# Nanobody replacements against a stress-response A/B barrel protein

The target is a stress-response A/B barrel domain-containing protein from Flammeovirgaceae, possibly a single domain of it.

Target sequence: MINHTVLFKLKEETTATQKQELIDALQALGGKIDELKEIQVKENFSDRSKGFDVVLYSIFDSKADLESYQVHPAHVKVVGENVKPILADILVADIEY

Starting nanobody: DVQLVESGGGLVQPGGSLRLSCAASGRTSSLAEMGWFRQAPGKEREFIGAIYLESGLIYYALSEYGRFTISRDNSKNTLYLQMNSLRPEDTAVYYCAADRSVQALLARDYAYWGQGTLVTVSS

In silico complex, binder last:
């Protein structure tokens, strides 16, 4: 099993609407990509977030399934339309269990 | 290795159109993604749009949707950016970028960059 966890830091000029659209678009991937077994996209409420305001939690059966997800047309579309325009920084944790 | 060269920049009036080209040479078969960024004076590089070279999928930053179109020639060695309805705020240096993976998210993640072509929108 693979846990793919992503922390997004958004540009300062990002609007509340753009943030909500990002959350909704990422969450909707759960219905579009078979390899994506679980997904939760939530706002980070921690005082120690260091500005990483949005968190994506996801589960895959294997590293190969994670790779398939990353090139999937639905994922590429969300990355290009919702992520790349507003992203200031990113941290990714991929763990196998 | 890979070299990217942009062309087609210049001075254009507001409401006008311009077509930029990016010629790729070298080990281009290893590329997974090509795209366009721009950088206005005093600003960070801003993502415009890109193409995933294997599938041919094209995607755009939402703020540029409808005015800018990405295409490529049959050889896959030249990427185009068609810009319509240009505004003074579109004045920037336009960069072609590419990467060997589809995992690039930030400008700093792209491995290959052209030198840029200046677009000035002014009456």
């Amino acid at each position: 099993m693979i846990n793919h966890t992503v922390l997004f830091k958004l540009k300062e000029e990002t609007t509340a609407t753009q943030k909500q659209e990002l959350i909704d678009a990422l969450q909707a991937l759960g219905g579009k990509i078979d390899e994506l077994k679980e997904i939760q996209v939530k706002e980070n409420f921690s005082d120690r977030s260091k500005g990483f305001d949005v968190v994506l939690y996801s589960i895959f059966d294997s590293k190969a399934d994670l790779e398939s997800y990353q090139v999937h047309p639905a994922h590429v579309k969300v990355v290009g339309e919702n992520v790349k325009p507003i992203l200031a920084d990113i941290l990714v944790a991929d763990i196998e269990y | 290795d890979v070299q990217l060269v942009e062309s087609g920049g210049g001075l254009v009036q507001p409401g006008g159109s311009l077509r930029l080209s990016c010629a790729a040479s070298g080990r281009t078969s290893s590329l997974a993604e090509m795209g366009w960024f721009r950088q206005a004076p005093g600003k960070e590089r801003e993502f415009i749009g890109a193409i995933y070279l294997e599938s041919g999928l094209i995607y755009y930053a939402l703020s540029e949707y409808g005015r800018f179109t990405i295409s490529r020639d049959n050889s896959k060695n030249t990427l185009y950016l068609q810009m319509n309805s240009l505004r003074p705020e579109d004045t920037a240096v336009y960069y072609c970028a590419a990467d060997r993976s589809v995992q690039a998210l930030l400008a700093r993640d792209y491995a290959y960059w052209g030198q840029g072509t200046l677009v000035t929108v002014s009456s």

The site includes the target's helical residues Q70, V71, P73, V76, V79 and G80, loop residues K84, P85 and L87, and strand residues A88, D89 and I90. Initially, the binder's E33, F47, Y59 and Y110 surround target K84, while its CDR3 loop reaches the strand.

Numbering runs sequentially along each chain, without an antibody scheme. All structures and changes in binding come from computation on predicted interfaces, and none is measured.

## Y59H

Problem: What happens when histidine replaces the binder's Y59, in CDR2?

Solution: Computed binding goes up, and this variant becomes the running best. Y59 lies against target V76, G80 and K84 and hydrogen-bonds to K84, whereas the smaller H59 touches only G80. Binder Q103 also loses its hydrogen bond to target Q70. These losses do not explain the gain.

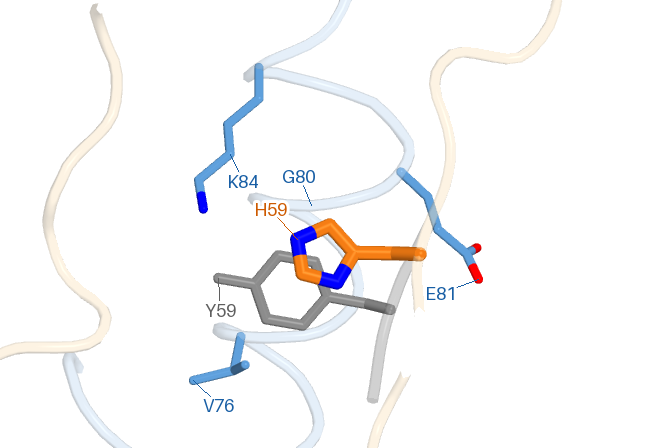
Y59H beside target V76, G80, E81 and K84, with the old side chain gray, the new one orange and target residues blue. Dashes in these pictures mark polar contacts in a single prediction; the discussion ignores those that don't recur across predictions.

## L106H

Problem: How does histidine fare in place of the binder's L106, in CDR3?

Solution: It scores far below the running best. L106 rests on target L87, A88 and D89, while the variant cannot be placed reliably. A polar ring may suit this patch poorly, though no dependable structure confirms that.

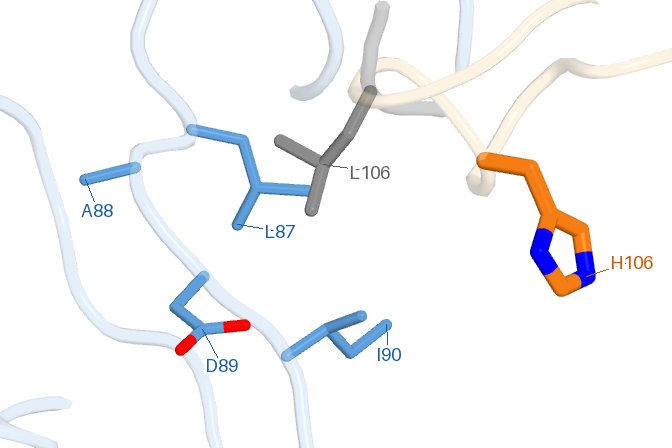
L106H laid onto the earlier design's pose, with target L87, A88, D89 and I90.

## E33A

Problem: What follows from trimming the binder's E33, in CDR1, to alanine?

Solution: The replacement is predicted to be very damaging. E33 forms a salt bridge with target K84, whereas alanine makes no lasting contact, and binder F47 and A61 also come away from target P85. Losing the negative charge beside the lysine is the likely cost.

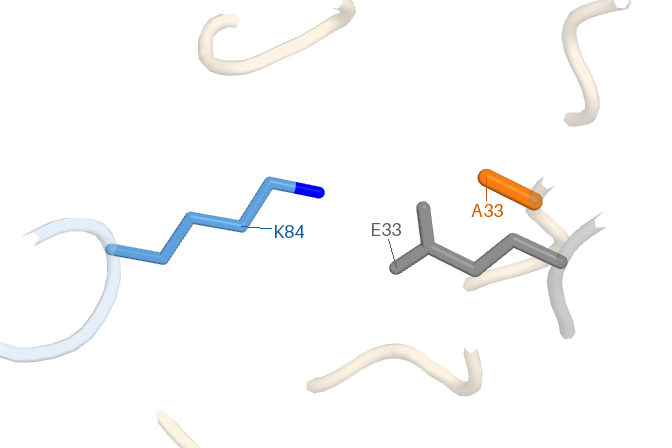
E33A with target K84.

## H59D

Problem: How does aspartate compare with histidine at binder position 59?

Solution: Computed binding goes down, so H59 stays. Where histidine touches only target G80, D59 meets V76 and G80 and forms a salt bridge with K84. Binder Q103 also regains its hydrogen bond to target Q70. The added contacts do not account for the drop; perhaps burying a second acid near a lysine already paired with E33 costs more than it returns.

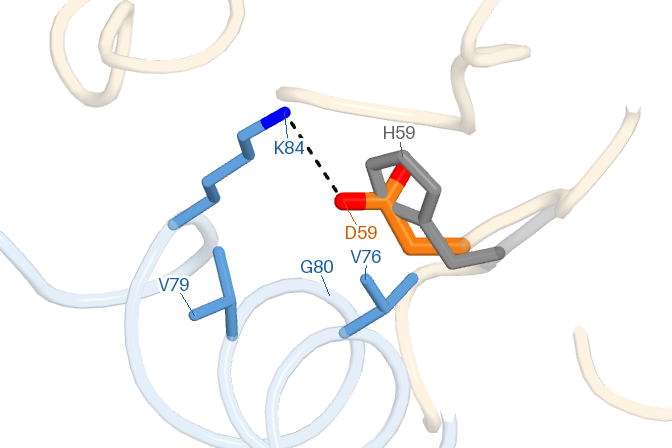
H59D with target V76, V79, G80 and K84, the old binder laid onto the new pose.

## Q103L

Problem: What does leucine do in place of the binder's Q103, in CDR3?

Solution: It is predicted to be advantageous and joins Y59H in the running best. Q103 only grazes target Q70, while L103 settles against it. Binder L62 gains contact with target Q18 and a backbone hydrogen bond with P85, as F47 and A61 leave P85 and L106 leaves target A88. Nonpolar packing may help, but so may these wider adjustments.

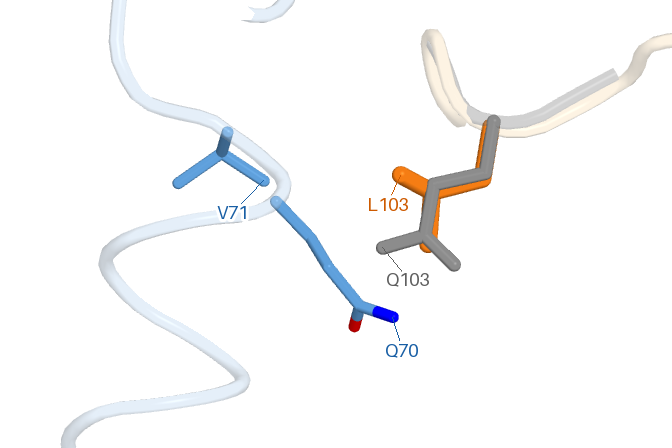
Q103L with target Q70 and V71.

## S55T

Problem: Threonine adds a methyl group to the binder's S55, in CDR2. What is the effect?

Solution: The variant scores above the running best, and T55 is carried forward. Neither residue holds a contact with the target, but the pose shifts. Binder F47 now meets target G80 and P85, and L57 meets P73, while L62 gives up its links to Q18 and P85 and V102 leaves V76. The benefit is presumably indirect, perhaps through the branched side chain shaping CDR2.

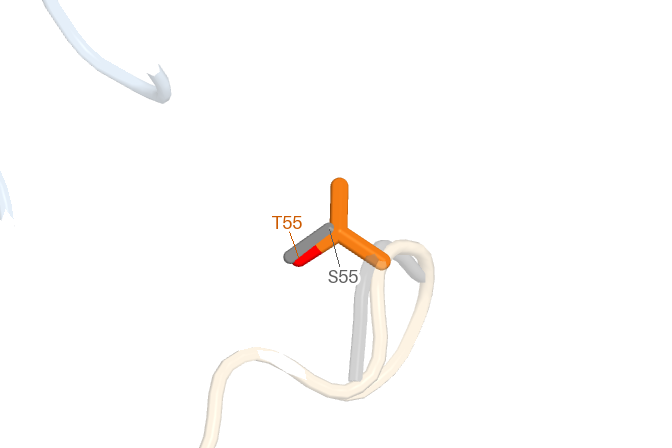
S55T, the old binder laid onto the new pose, with no target residue near enough to draw.

## E54P

Problem: What happens with proline at the neighbouring binder position, E54?

Solution: Computed binding goes down sharply. Neither side chain engages the target steadily, so contacts offer no explanation. Proline restricts the backbone and removes its amide hydrogen, which could distort CDR2.

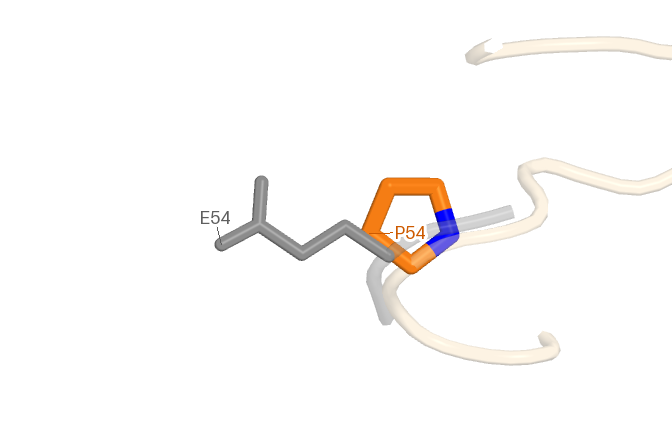
E54P, with no target residue near enough to draw.

## Y110Q

Problem: How does glutamine compare with the binder's Y110, in CDR3?

Solution: It is predicted to be very harmful. The tyrosine hydrogen-bonds to target K84, while Q110 finds no stable partner. Binder F47 loses target G80 and P85, and A61 loses P85, although L103 gains packing against Q70. Glutamine can form hydrogen bonds but probably lacks the reach and rigidity needed here.

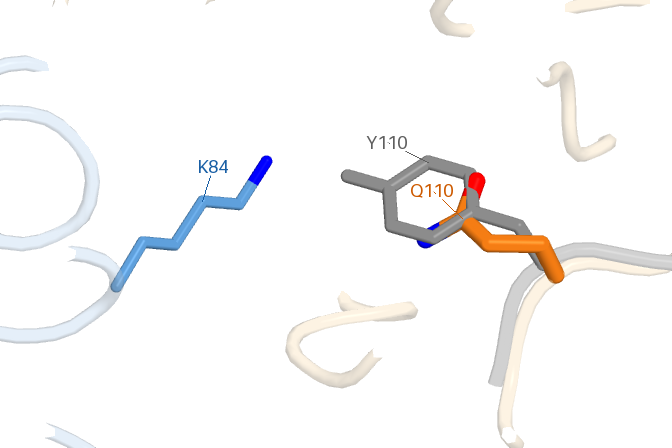
Y110Q with target K84.

## M34V

Problem: What comes of exchanging the binder's M34, in CDR1, for valine?

Solution: The variant scores about level with the running best, which keeps M34. Neither residue has a persistent target contact, consistent with a side chain facing into the nanobody. Binder Y65 gains packing and a hydrogen bond with target E81, to no clear benefit.

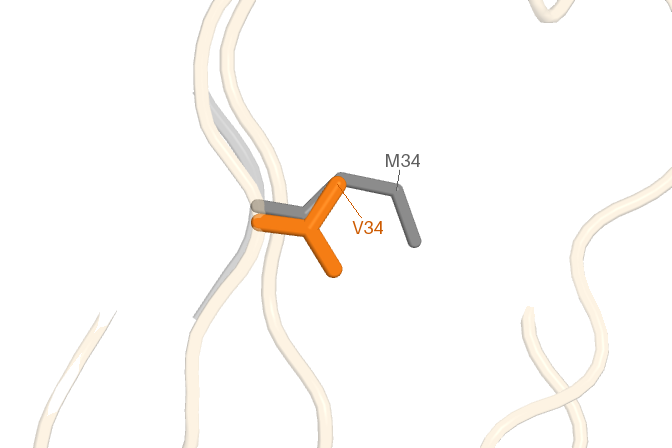
M34V, with no target residue near enough to draw.

## L105V

Problem: What if the binder's L105, in CDR3, is shortened to valine?

Solution: The replacement is predicted to be tolerated, with little change, and is not adopted. In the running best, L105 sits against target K84 and L87; V105 keeps both and adds I90. Either aliphatic side chain seems able to cover this largely nonpolar surface.

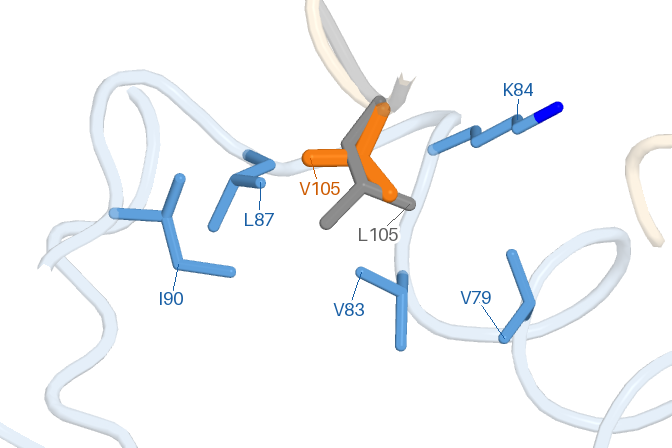
L105V with target V79, V83, K84, L87 and I90.

## L103Q

Problem: With T55 in place, what happens if binder position 103 returns to glutamine?

Solution: Computed binding is essentially unchanged, and L103 stays. Leucine now only brushes target Q70, while glutamine hydrogen-bonds to it. Leucine's earlier advantage may have depended on the pose that preceded S55T.

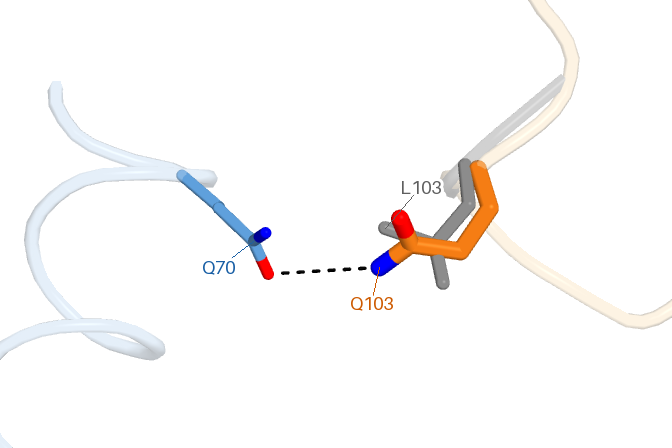
L103Q with target Q70.

## Y110T

Problem: Threonine, like tyrosine, carries a hydroxyl. How does it fare at binder position 110?

Solution: It scores far below the running best. Y110 hydrogen-bonds to target K84, but the variant yields no trustworthy pose to compare. Taken with Y110Q, this suggests that the polar group needs the long aromatic side chain to position it.

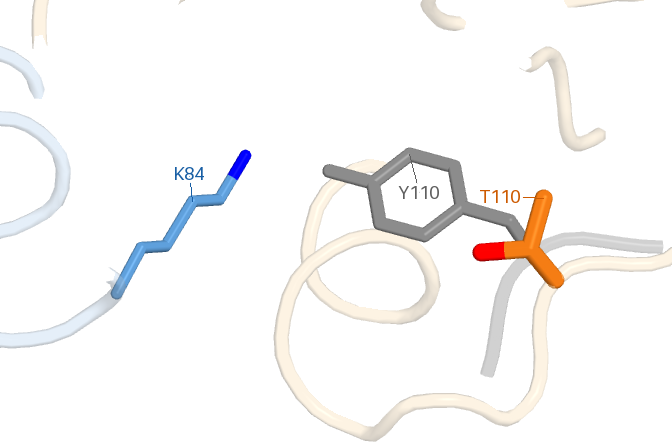
Y110T laid onto the earlier design's pose, with target K84.

## L106W

Problem: What does tryptophan do in place of the binder's L106?

Solution: It is predicted to be severely damaging. Leucine fits against target L87, A88 and D89, whereas the variant's placement is uncertain. Since histidine also fares badly, a bulky, flat ring may be the shared difficulty.

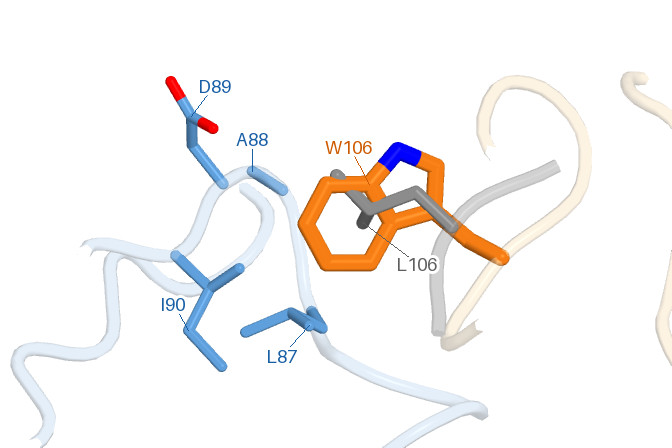
L106W with target L87, A88, D89 and I90.

## L105H

Problem: How does binder position 105 respond to histidine?

Solution: Computed binding goes down steeply. Leucine's contacts with target K84 and L87 give way to histidine's with V79 and I90. Valine keeps the former pair and is tolerated, so a polar ring probably fits poorly among these hydrocarbon groups.

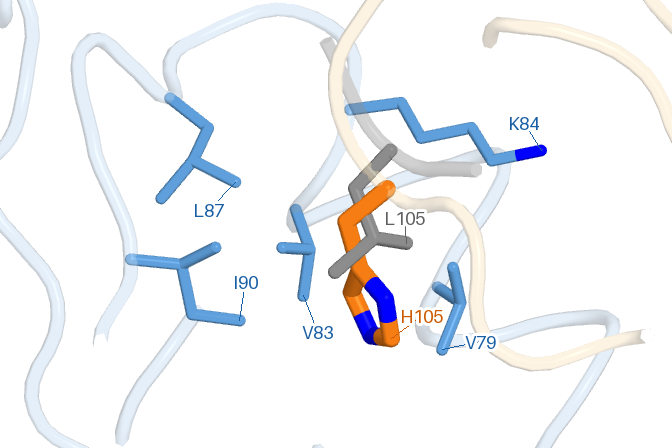
L105H with target V79, V83, K84, L87 and I90.

## L106I

Problem: What changes when the binder's L106 becomes its isomer, isoleucine?

Solution: The replacement is predicted to be harmless but brings no clear gain, so L106 remains. I106 retains target L87 and A88 and loses D89. Aliphatic character and moderate size appear to matter more than exact branching.

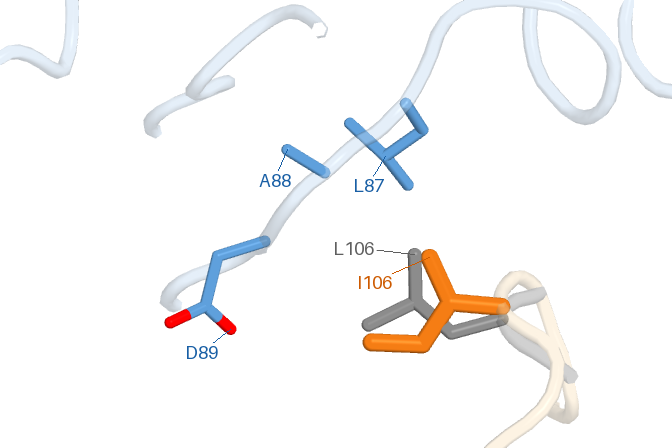
L106I with target L87, A88 and D89.

## Y52D

Problem: What is the effect of aspartate in place of the binder's Y52, in CDR2?

Solution: The variant scores far below the running best. Y52 leans on target V76, which D52 hardly reaches. Binder L57 also loses V76, and H59 loses the packing and hydrogen bond it has by now with target K84. New contacts from binder H59, L103 and the A104 backbone to target K77, Q70 and K84, respectively, do not compensate. A short, charged side chain is probably poor cover for the nonpolar valine.

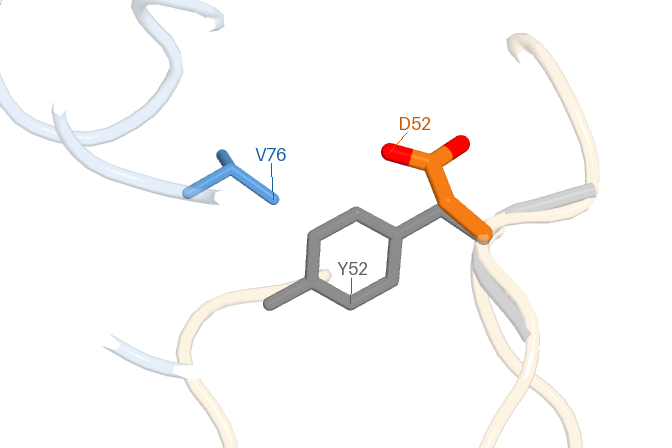
Y52D with target V76, the old binder laid onto the new pose.

## R108Y

Problem: How does tyrosine fare in place of the binder's R108, in CDR3?

Solution: It is predicted to be harmful, and R108 is retained. Arginine forms a salt bridge with target D89 and a hydrogen bond to the A88 backbone, while tyrosine only skims D89 and I90. The pose shifts: binder F47 leaves target G80 and P85, and L57 leaves P73, as Y52 gains G80 and L62 engages Q18 and P85. The lost charge pair is a plausible cause.

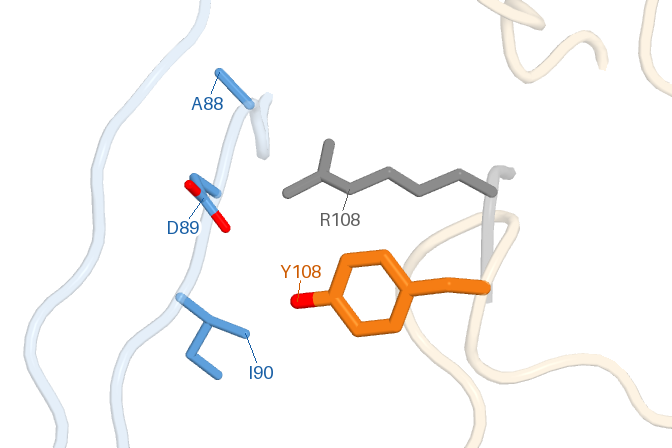
R108Y with target A88, D89 and I90.

## S55T/Y59H/Q103L

The overall best design carries S55T/Y59H/Q103L. It scores far above the starting nanobody, and its interface is predicted with confidence.

Final sequence: DVQLVESGGGLVQPGGSLRLSCAASGRTSSLAEMGWFRQAPGKEREFIGAIYLETGLIHYALSEYGRFTISRDNSKNTLYLQMNSLRPEDTAVYYCAADRSVLALLARDYAYWGQGTLVTVSS

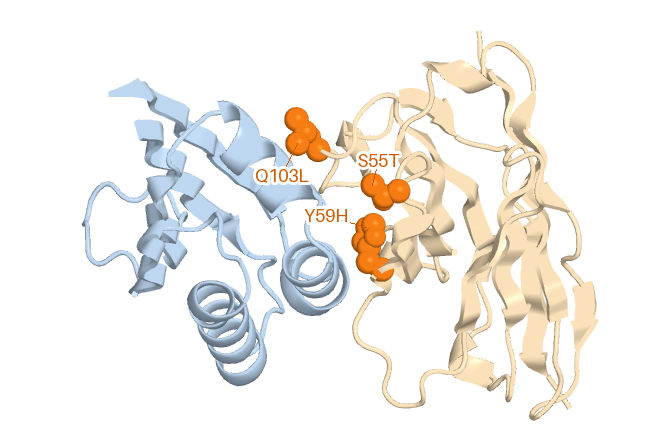
The final complex, with the target pale blue, the binder pale orange and the S55T/Y59H/Q103L side chains as orange spheres.

## What this target wants from a binder

The predictions favor surrounding target K84 with an acid at binder position 33, tyrosine at 110 and histidine at 59, where tyrosine and aspartate score lower. On the target helix, they favor nonpolar cover for V76 from binder Y52, accompanied by L57. In the modelled framework, F47 and A61 rest on target P85, while Y60 and A61 form backbone hydrogen bonds with E81 and G80, though no replacement tests these.

Around target L87 and the strand, the predictions favor modest aliphatic side chains in the binder: leucine or valine at 105, and leucine or isoleucine at 106. Arginine at 108 complements target D89. Threonine at 55 appears to help indirectly, and with it present, 103 accepts leucine or glutamine.

They disfavor histidine at 105 or 106, tryptophan at 106, aspartate at 52, proline at 54, shorter polar residues at 110, and removal of the salt bridge at either 33 or 108.